# Questions and answers on a minibinder for an AlpA family regulator

What gives this target site its character? A tyrosine, the only one at the site, standing on a helix between an arginine one turn before it and a threonine one turn after. The target is an AlpA family phage regulatory protein from Bacteria, perhaps a single domain of it. Proteins of this family are small DNA-binding regulators of transcription.

Target sequence: MFNNTQQGANMLQTILRLPAVKSESGYSRSTIYLRITQGLWPKPVSLGTRAVGWPAHEVGALNAARIAGKTDEEIRALVAKLEAARKAAI

The tyrosine is Tyr33, and its helix neighbors are Arg29 and Thr37. Ser30, Leu34 and Ile36 lie on the same helix. A loop nearby brings Arg50, Ala51 and Val52 to the site, so it mixes positive charge, small polar groups and nonpolar surface.

What is being changed? A minibinder of 94 residues, mostly helical. Every replacement below is in the binder.

Starting binder sequence: MEKKFSEEANIELDMLFFLGIERLGDEKLLEEFKKAIDEIGDKGSEEDYKEAVLKFLKIFFKKAKKDKELIEEFLKFIKENYPEEFYEKVKKLA

Modelled complex:
Amino acid sequence: MFNNTQQGANMLQTILRLPAVKSESGYSRSTIYLRITQGLWPKPVSLGTRAVGWPAHEVGALNAARIAGKTDEEIRALVAKLEAARKAAI
Amino acid sequence: MEKKFSEEANIELDMLFFLGIERLGDEKLLEEFKKAIDEIGDKGSEEDYKEAVLKFLKIFFKKAKKDKELIEEFLKFIKENYPEEFYEKVKKLA
Repeated sequence: MFNNTQQGANMLQTILRLPAVKSESGYSRSTIYLRITQGLWPKPVSLGTRAVGWPAHEVGALNAARIAGKTDEEIRALVAKLEAARKAAI
Repeated sequence: MEKKFSEEANIELDMLFFLGIERLGDEKLLEEFKKAIDEIGDKGSEEDYKEAVLKFLKIFFKKAKKDKELIEEFLKFIKENYPEEFYEKVKKLA
């Protein structure tokens, strides 16, 4: 049993690997990668040794946007904002 | 750093396929690619991905036959990012 302290805290962030992203988003692998090329999903972050993942809060934000019925244009703006915020994180 | 079937390289190759398929404008090819990649699943091995890519590349290169620059772009990417043995197999499909 894992203790999961994911409450969106800026000081602790979980990185989700592809299997978890598929489960949390409901998207297939091919859909996630297609959406990345369309600007509708954030590019993954490198985990070293050529492994990648996505911050869990980004997956959550995109799920929320989809549930709210946001347009593709609104989602592209959200993706850009999420990716830009990665550089501001300390 | 070392050429291998890494998650980073495989993701970049998948995206190159999507961009190439878009350039060809072939919706049926897009569906074939999505099916091929999704059938690997979460438990897929490196060999499963390798086999799926080789199978799809044969179809893809036939569809891209008139676009030599697109084919060369794939060959260059694979040569630079994957083991030589795999590149040699791909080169034979071109």

How far can the answers be trusted? Structures and outcomes alike are computed, not measured, and experiments could disagree with them. Each round is compared with the current lead, which at first is the starting design. The model gives no reliable placement of that design on the target, so its contacts are unknown.

## 1. S6E, I11L and F18Q

Could you give me your best estimate of whether S6E, I11L and F18Q together strengthen, weaken or preserve binding to the target?

Result: They weaken it, by this estimate, and the starting design stays the current lead. Position 6 is in the loop before helix 1, while 11 and 18 are on helix 1. Neither the old nor the new binder has a dependable modelled placement, so there are no contacts to compare. F18Q does trade a large nonpolar ring for a polar chain, which may matter, but three replacements came together and none can be singled out.

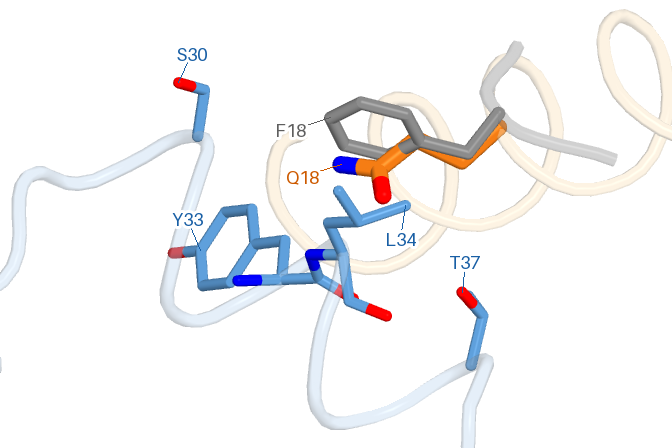
Close-up of F18Q, with the old side chain in gray, the new one in orange and the target's Ser30, Tyr33, Leu34 and Thr37 in blue. Dashes in these pictures mark polar contacts in a single prediction; the text goes by what most predictions agree on, which may be fewer bonds.

## 2. S6G and E8N

Should S6G with E8N be avoided?

Result: Not necessarily; the pair is predicted to be neutral, and the starting design remains the current lead. Gly6, in the loop, grazes the target's Thr49 and Arg50. Asn8, near the start of helix 1, has a side chain that hydrogen-bonds to Ser46 and to the backbone of Gly48, and it also rests against Val52. These look like useful contacts, but the lead has no reliable placement to set beside them, so they can't explain the level result.

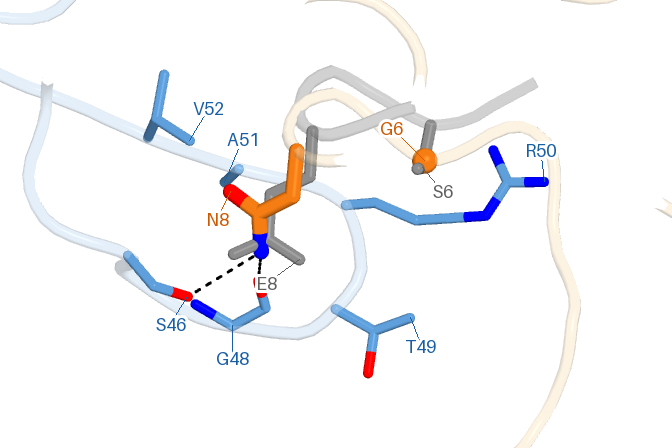
Close-up of E8N and S6G, with the target's Ser46, Gly48, Thr49, Arg50, Ala51 and Val52.

## 3. M1E and S45T

I'd welcome your opinion on whether M1E and S45T push the predicted affinity of the binder up or down.

Result: Up, by a plain margin in the prediction, and this version becomes the current lead. Both positions are in loops: residue 1 at the very start of the chain, residue 45 after helix 2. Neither Glu1 nor Thr45 makes a steady contact with the target. The contacts therefore don't explain the gain, and nothing here separates one replacement from the other.

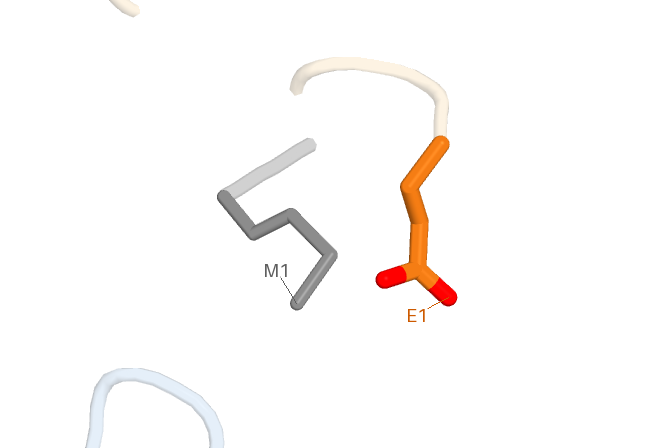
Close-up of M1E, with the old binder laid onto the new pose and no target residue close enough to be drawn.

## 4. S6E and L19R

Is the variant with S6E and L19R predicted to strengthen or weaken binding to the target?

Result: Neither; predicted binding stays about the same, and the current lead is kept. In the lead, Ser6 rests against the target's Arg50 and Leu19, on helix 1, covers Thr37. Glu6 only grazes Arg50, and Arg19 has no steady contact. A backbone-to-backbone hydrogen bond between the binder's Glu8 and Arg50 also disappears, while the binder's Phe18 newly reaches Thr37. That gain may help offset the losses, though this is an inference.

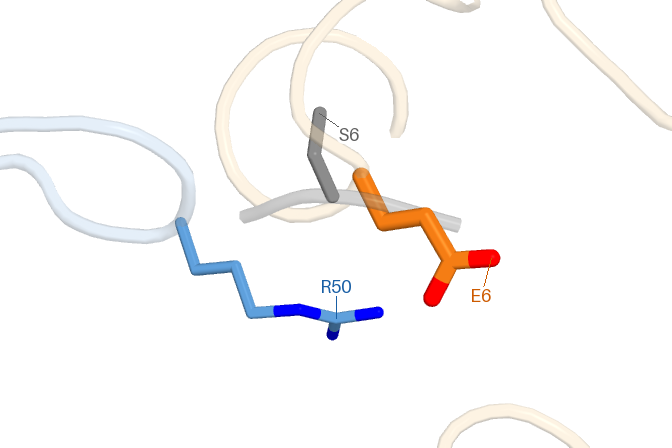
Close-up of S6E, with the target's Arg50.

## 5. E8F and L19A

If we make E8F and L19A, do we lose predicted affinity?

Result: Yes, predicted affinity falls, and the current lead stands. In the lead, Glu8 shares a backbone-to-backbone hydrogen bond with the target's Arg50 and lies against Arg50 and Val52. Leu19 covers Thr37. With both replaced, the model no longer settles on a trustworthy placement, so the new contacts can't be read. Ala19 has much less side chain to offer Thr37 than leucine, which may contribute, but the round doesn't separate it from E8F.

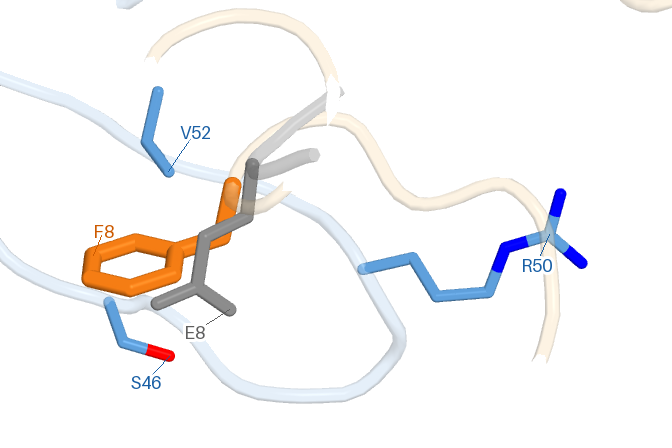
Close-up of E8F, with the target's Ser46, Arg50 and Val52.

## 6. E22V, K34P and I37M

Could you give me your best estimate of whether E22V, K34P and I37M together strengthen, weaken or preserve binding?

Result: They weaken it by a large margin, in this estimate, and the current lead is unchanged. Glu22, on helix 1, only brushes the target's Leu34 and Gln38. Lys34 and Ile37, on helix 2, both rest against the target's Ser30. The variant has no reliable modelled placement. Proline tends to disrupt helices, so K34P may well disturb the helix that carries both of those contacts, although its share of the loss isn't isolated.

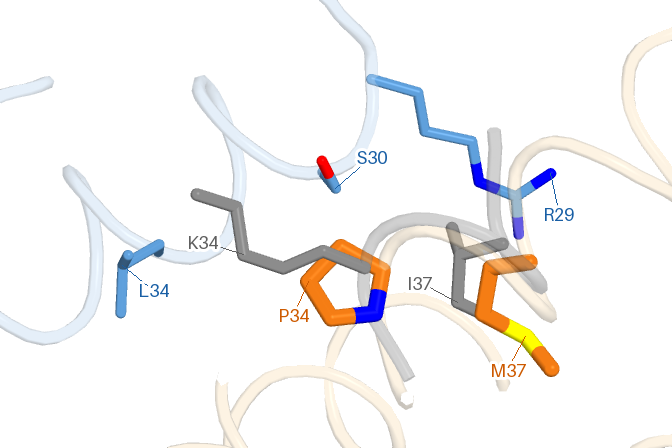
Close-up of K34P and I37M, with the variant laid onto the earlier design's pose and the target's Arg29, Ser30 and Leu34.

## 7. A9E, L19K and L30Q

Should the set A9E, L19K and L30Q be avoided?

Result: No, it is predicted to boost binding plainly, and it becomes the current lead. Residue 9, on helix 1, makes no steady contact as alanine or as glutamate. Lys19 still covers the target's Thr37, as Leu19 did. The visible change is on helix 2, where Leu30 had no steady contact but Gln30 lies against the target's Leu34. That added contact may help, but the three replacements arrived together and can't be ranked.

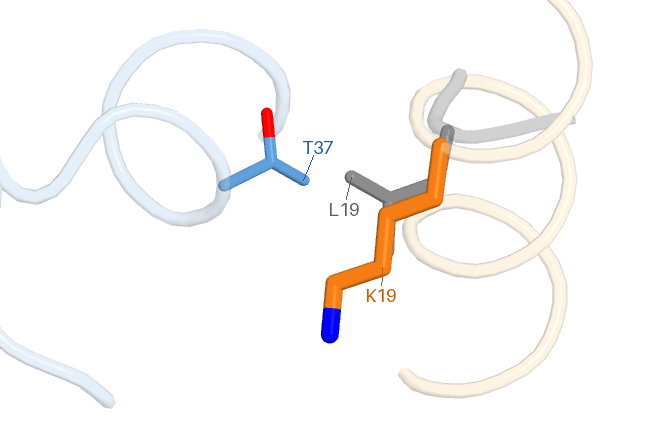
Close-up of L19K, with the target's Thr37.

## 8. D14W, K34S and I37Y

I'd welcome your opinion on whether D14W, K34S and I37Y push predicted affinity up or down.

Result: Down, plainly, in the prediction, so the current lead is retained. Asp14, on helix 1, has a salt bridge with the target's Arg29 and touches Tyr33; Trp14 keeps only the Tyr33 contact. On helix 2, Ser34 grazes the target's Ser30 where Lys34 rested firmly, and Tyr37 exchanges Ile37's contact with Ser30 for Arg29 and Tyr33.

Other binder residues shift too. Asp42 gains a salt bridge with Arg29, and Phe18 moves from Ser30 to Thr37. Ile11 loses Val52, and Met15 loses Thr37. The shorter Ser34 may account for part of the decline, but the contact changes are too mixed to assign it.

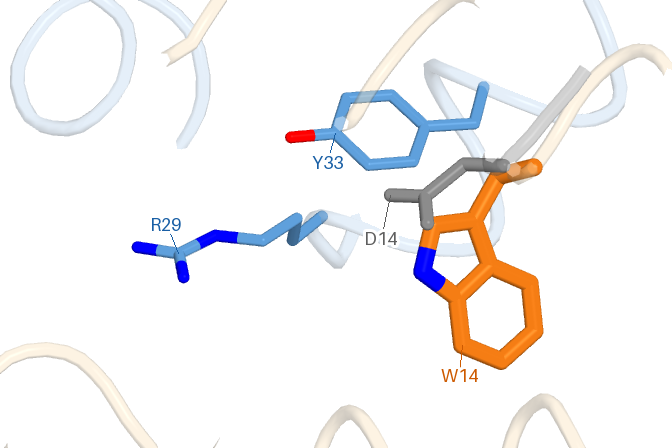
Close-up of D14W, with the target's Arg29 and Tyr33.

## 9. S6E, E8A and K19N

Is the variant with S6E, E8A and K19N predicted to strengthen or weaken binding to the target?

Result: It is predicted to weaken it by a large margin, and the current lead holds. Before the change, Ser6 rests against the target's Arg50, Glu8 against Val52 and Lys19 against Thr37. Afterwards there is no placement firm enough to show what replaces those contacts. Ala8 and Asn19 are both smaller than the residues they replace, so lost coverage is a plausible cause. S6E looked neutral alongside L19R, but that doesn't settle its effect in this company.

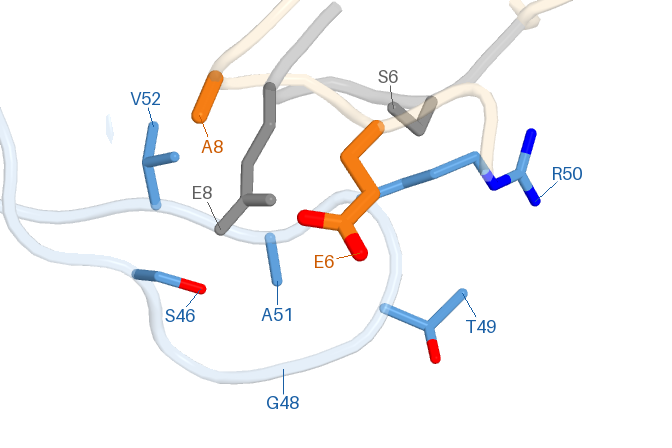
Close-up of E8A and S6E, with the target's Ser46, Gly48, Thr49, Arg50, Ala51 and Val52.

## 10. E7Q, F18A and K19V

If we make E7Q, F18A and K19V, do we lose predicted affinity?

Result: Yes, predicted affinity falls plainly, and the current lead stays. All three positions are on helix 1. Glu7 does several jobs: a salt bridge with the target's Arg17, a side-chain hydrogen bond to the backbone of Val52, a backbone-to-backbone hydrogen bond with Arg50, and contact with Ala51 and Val52. Phe18 lies against Ser30, Tyr33 and Leu34, and Lys19 covers Thr37.

The variant's placement is unreliable. Glutamine carries no charge, so it can't form Glu7's salt bridge, which may be one cause among the three replacements.

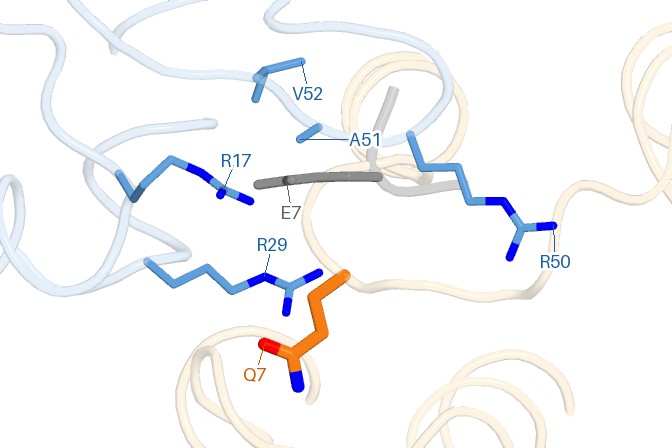
Close-up of E7Q, with the variant laid onto the earlier design's pose and the target's Arg17, Arg29, Arg50, Ala51 and Val52.

## 11. F33L and F74I

Could you give me your best estimate of whether F33L and F74I together strengthen, weaken or preserve binding?

Result: They strengthen it by a large margin, in this estimate, and the variant becomes the current lead. Residue 33 is on helix 2 and residue 74 on helix 4, and neither touches the target steadily before or after.

Contacts elsewhere rearrange. The binder's Ile37 gains the target's Arg29 and Tyr33, and Phe18 gains Thr37 while leaving Ser30. Ile11 loses Val52, and Asp14 loses its salt bridge with Arg29. With gains and losses on both sides, the contacts don't account for so large an improvement.

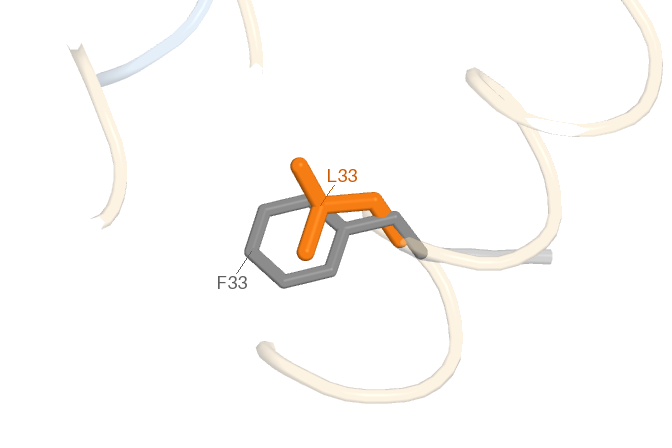
Close-up of F33L, with no target residue close enough to be drawn.

## 12. F18Y and I37Q

Should F18Y with I37Q be avoided?

Result: Yes, predicted binding drops by a large margin, and the current lead is kept. Phe18, on helix 1, rests against the target's Tyr33, Leu34 and Thr37. Ile37, on helix 2, rests against Arg29, Ser30 and Tyr33. The variant gives no dependable placement. Both replacements add polarity where nonpolar side chains had been in contact, which may be what hurts, though the two can't be told apart.

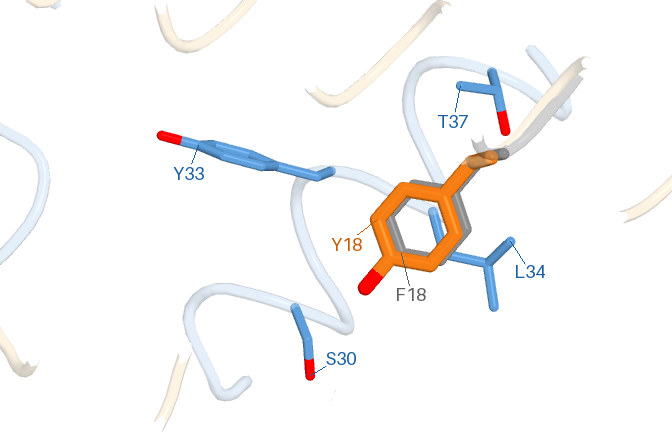
Close-up of F18Y, with the target's Ser30, Tyr33, Leu34 and Thr37.

## 13. E7A and Q30A

I'd welcome your opinion on whether E7A and Q30A push predicted affinity up or down.

Result: Down, by a large margin in the prediction, leaving the current lead in place. Glu7 holds the target's Arg17 through a salt bridge, hydrogen-bonds through its side chain to the backbone of Val52, and touches Ala51 and Val52. Gln30 lies against the target's Leu34. No reliable placement emerges for the variant. Alanine has neither charge nor a hydrogen-bonding side chain, so it can't do Glu7's work; that is a likely factor, but Q30A was made at the same time.

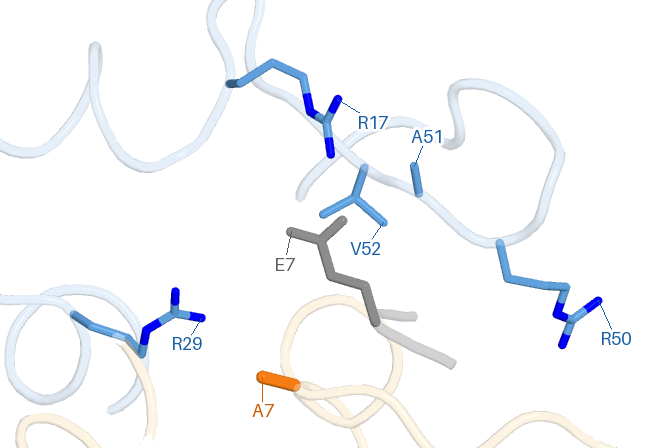
Close-up of E7A, with the variant laid onto the earlier design's pose and the target's Arg17, Arg29, Arg50, Ala51 and Val52.

## 14. K4Q and K34N

Is the variant with K4Q and K34N predicted to strengthen or weaken binding to the target?

Result: It is predicted to weaken it by a large margin, so the current lead continues. Yet the local contacts look no poorer. Lys4, in the first loop, only grazed the target's Arg50, whereas Gln4 hydrogen-bonds to it and lies against it. Asn34, on helix 2, still touches Ser30 as Lys34 did. Elsewhere the binder's Asp42 gains Pro19, and Ser6 loses Arg50. These changes don't explain the size of the drop, a reminder that a new hydrogen bond doesn't guarantee a better prediction.

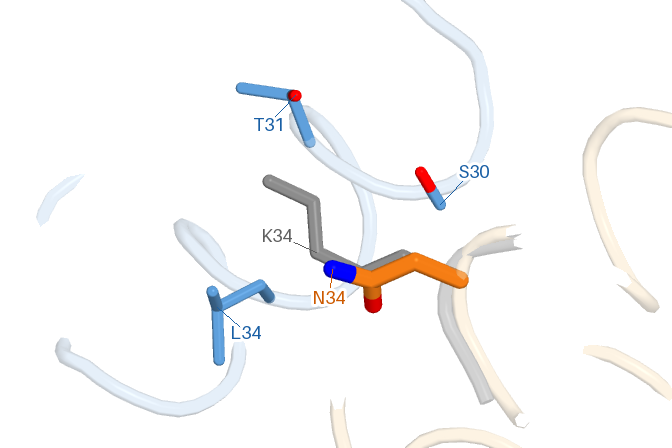
Close-up of K34N, with the target's Ser30, Thr31 and Leu34.

## 15. E12K, M15V and L16K

If we make E12K, M15V and L16K, do we lose predicted affinity?

Result: No, we gain it, plainly, according to the prediction, and this version becomes the current lead. All three positions are on helix 1. Residues 12 and 16 have no steady contact with the target before or after. Val15 keeps Met15's contacts with the target's Ile36 and Thr37, so a smaller nonpolar side chain still serves there. With the listed contacts unchanged, they don't reveal where the gain comes from.

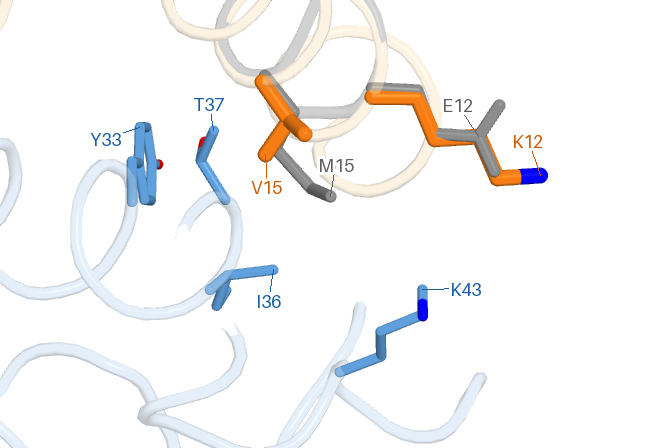
Close-up of M15V and E12K, with the target's Tyr33, Ile36, Thr37 and Lys43.

## 16. E2D, E7Y and E8S

Could you give me your best estimate of whether E2D, E7Y and E8S together strengthen, weaken or preserve binding?

Result: They weaken it by a large margin, in this estimate, and the current lead stays. Glu2, in the first loop, uses its backbone to hydrogen-bond to the target's Arg50. Glu7 and Glu8 each share a backbone-to-backbone hydrogen bond with Arg50 and rest against Val52. Glu7 adds its salt bridge with Arg17 and a side-chain hydrogen bond to Val52's backbone.

The variant has no trustworthy placement. Tyr7 lacks the negative charge that pairs with Arg17, a plausible part of the loss, though not an isolated one.

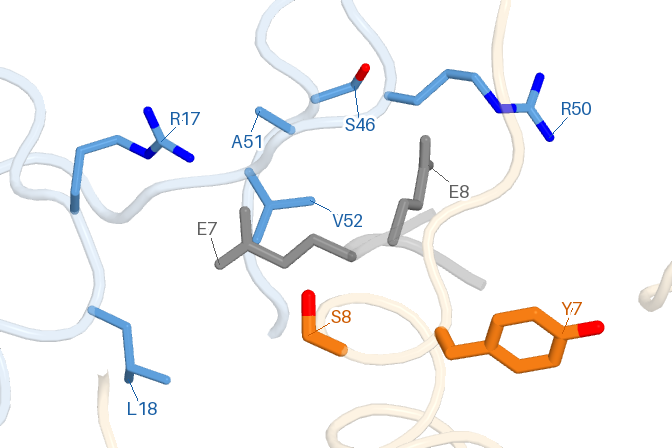
Close-up of E7Y and E8S, with the variant laid onto the earlier design's pose and the target's Arg17, Leu18, Ser46, Arg50, Ala51 and Val52.

## 17. E8D, V15Q and K19Q

Should the set E8D, V15Q and K19Q be avoided?

Result: Yes, predicted binding drops by a large margin, and the current lead is not replaced. On helix 1, Glu8 shares a backbone-to-backbone hydrogen bond with the target's Arg50 and touches Val52, Val15 rests against Ile36 and Thr37, and Lys19 covers Thr37. The variant's placement can't be relied on. Gln15 puts a polar group where a nonpolar one met Ile36, which may be unfavorable, but E8D and K19Q could equally be involved.

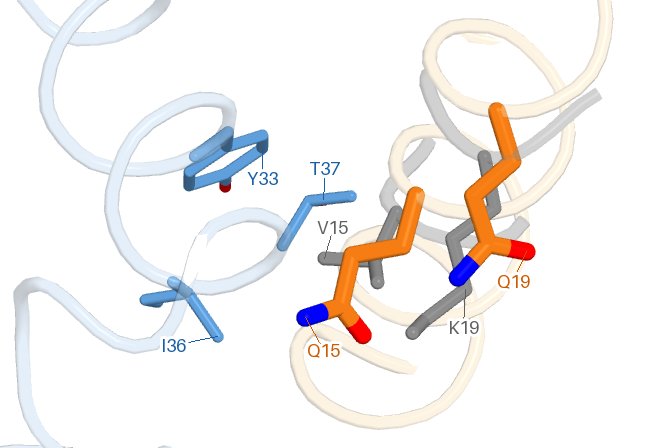
Close-up of V15Q and K19Q, with the target's Tyr33, Ile36 and Thr37.

## Which design comes out on top?

The best design is the one from round 15, which carries the replacements of rounds 3, 7, 11 and 15. It is predicted to bind far better than the starting design, and its modelled placement is now a confident one.

Final binder sequence: EEKKFSEEENIKLDVKFFKGIERLGDEKLQEELKKAIDEIGDKGTEEDYKEAVLKFLKIFFKKAKKDKELIEEILKFIKENYPEEFYEKVKKLA

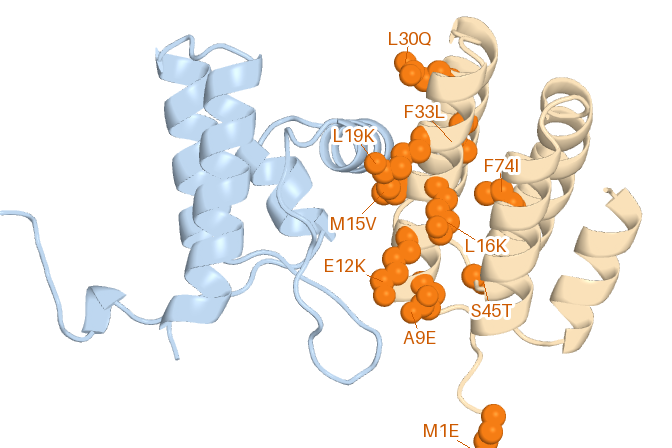
The whole final complex, with the target in pale blue, the binder in pale orange, and the side chains that differ from the start as orange spheres.

## What does this target want from a binder?

Which positions carry the interface? Mostly one face of helix 1, helped by helix 2. The predictions favor glutamate at position 7, facing the target's Arg17 and Val52: glutamine, alanine and tyrosine all came with losses, always in company. Glutamate also looks like the safer choice at position 8, beside Arg50 and Val52. Phenylalanine, alanine, serine and aspartate there all appeared in losing sets, while asparagine was neutral in the starting design.

What suits the Tyr33 helix? A nonpolar ring at position 18: glutamine, alanine and even tyrosine accompanied losses. Position 15 favors a modest nonpolar side chain, since valine came with a gain and glutamine with a large loss. Isoleucine is favored at 37 over methionine, tyrosine or glutamine. At 19, lysine came with a gain and arginine was neutral, while alanine, asparagine, valine and glutamine fell in losing sets. Glutamine at 30, against Leu34, did better in its set than alanine did in another.

What about polar and charged partners? In the final model, Asp38 hydrogen-bonds to Ser30, and Asp42 forms salt bridges with Lys22 and Arg29. Neither was varied, so keeping them is sensible but untested. Lysine at 34 is favored over proline, serine or asparagine, though again never in isolation.

What should be avoided? By these predictions, removing Glu7's charge, adding polarity at 15 or 18, and placing proline within helix 2. It is also unwise to judge by contacts alone: some of the clearest predicted gains came with replacements that never touch the target.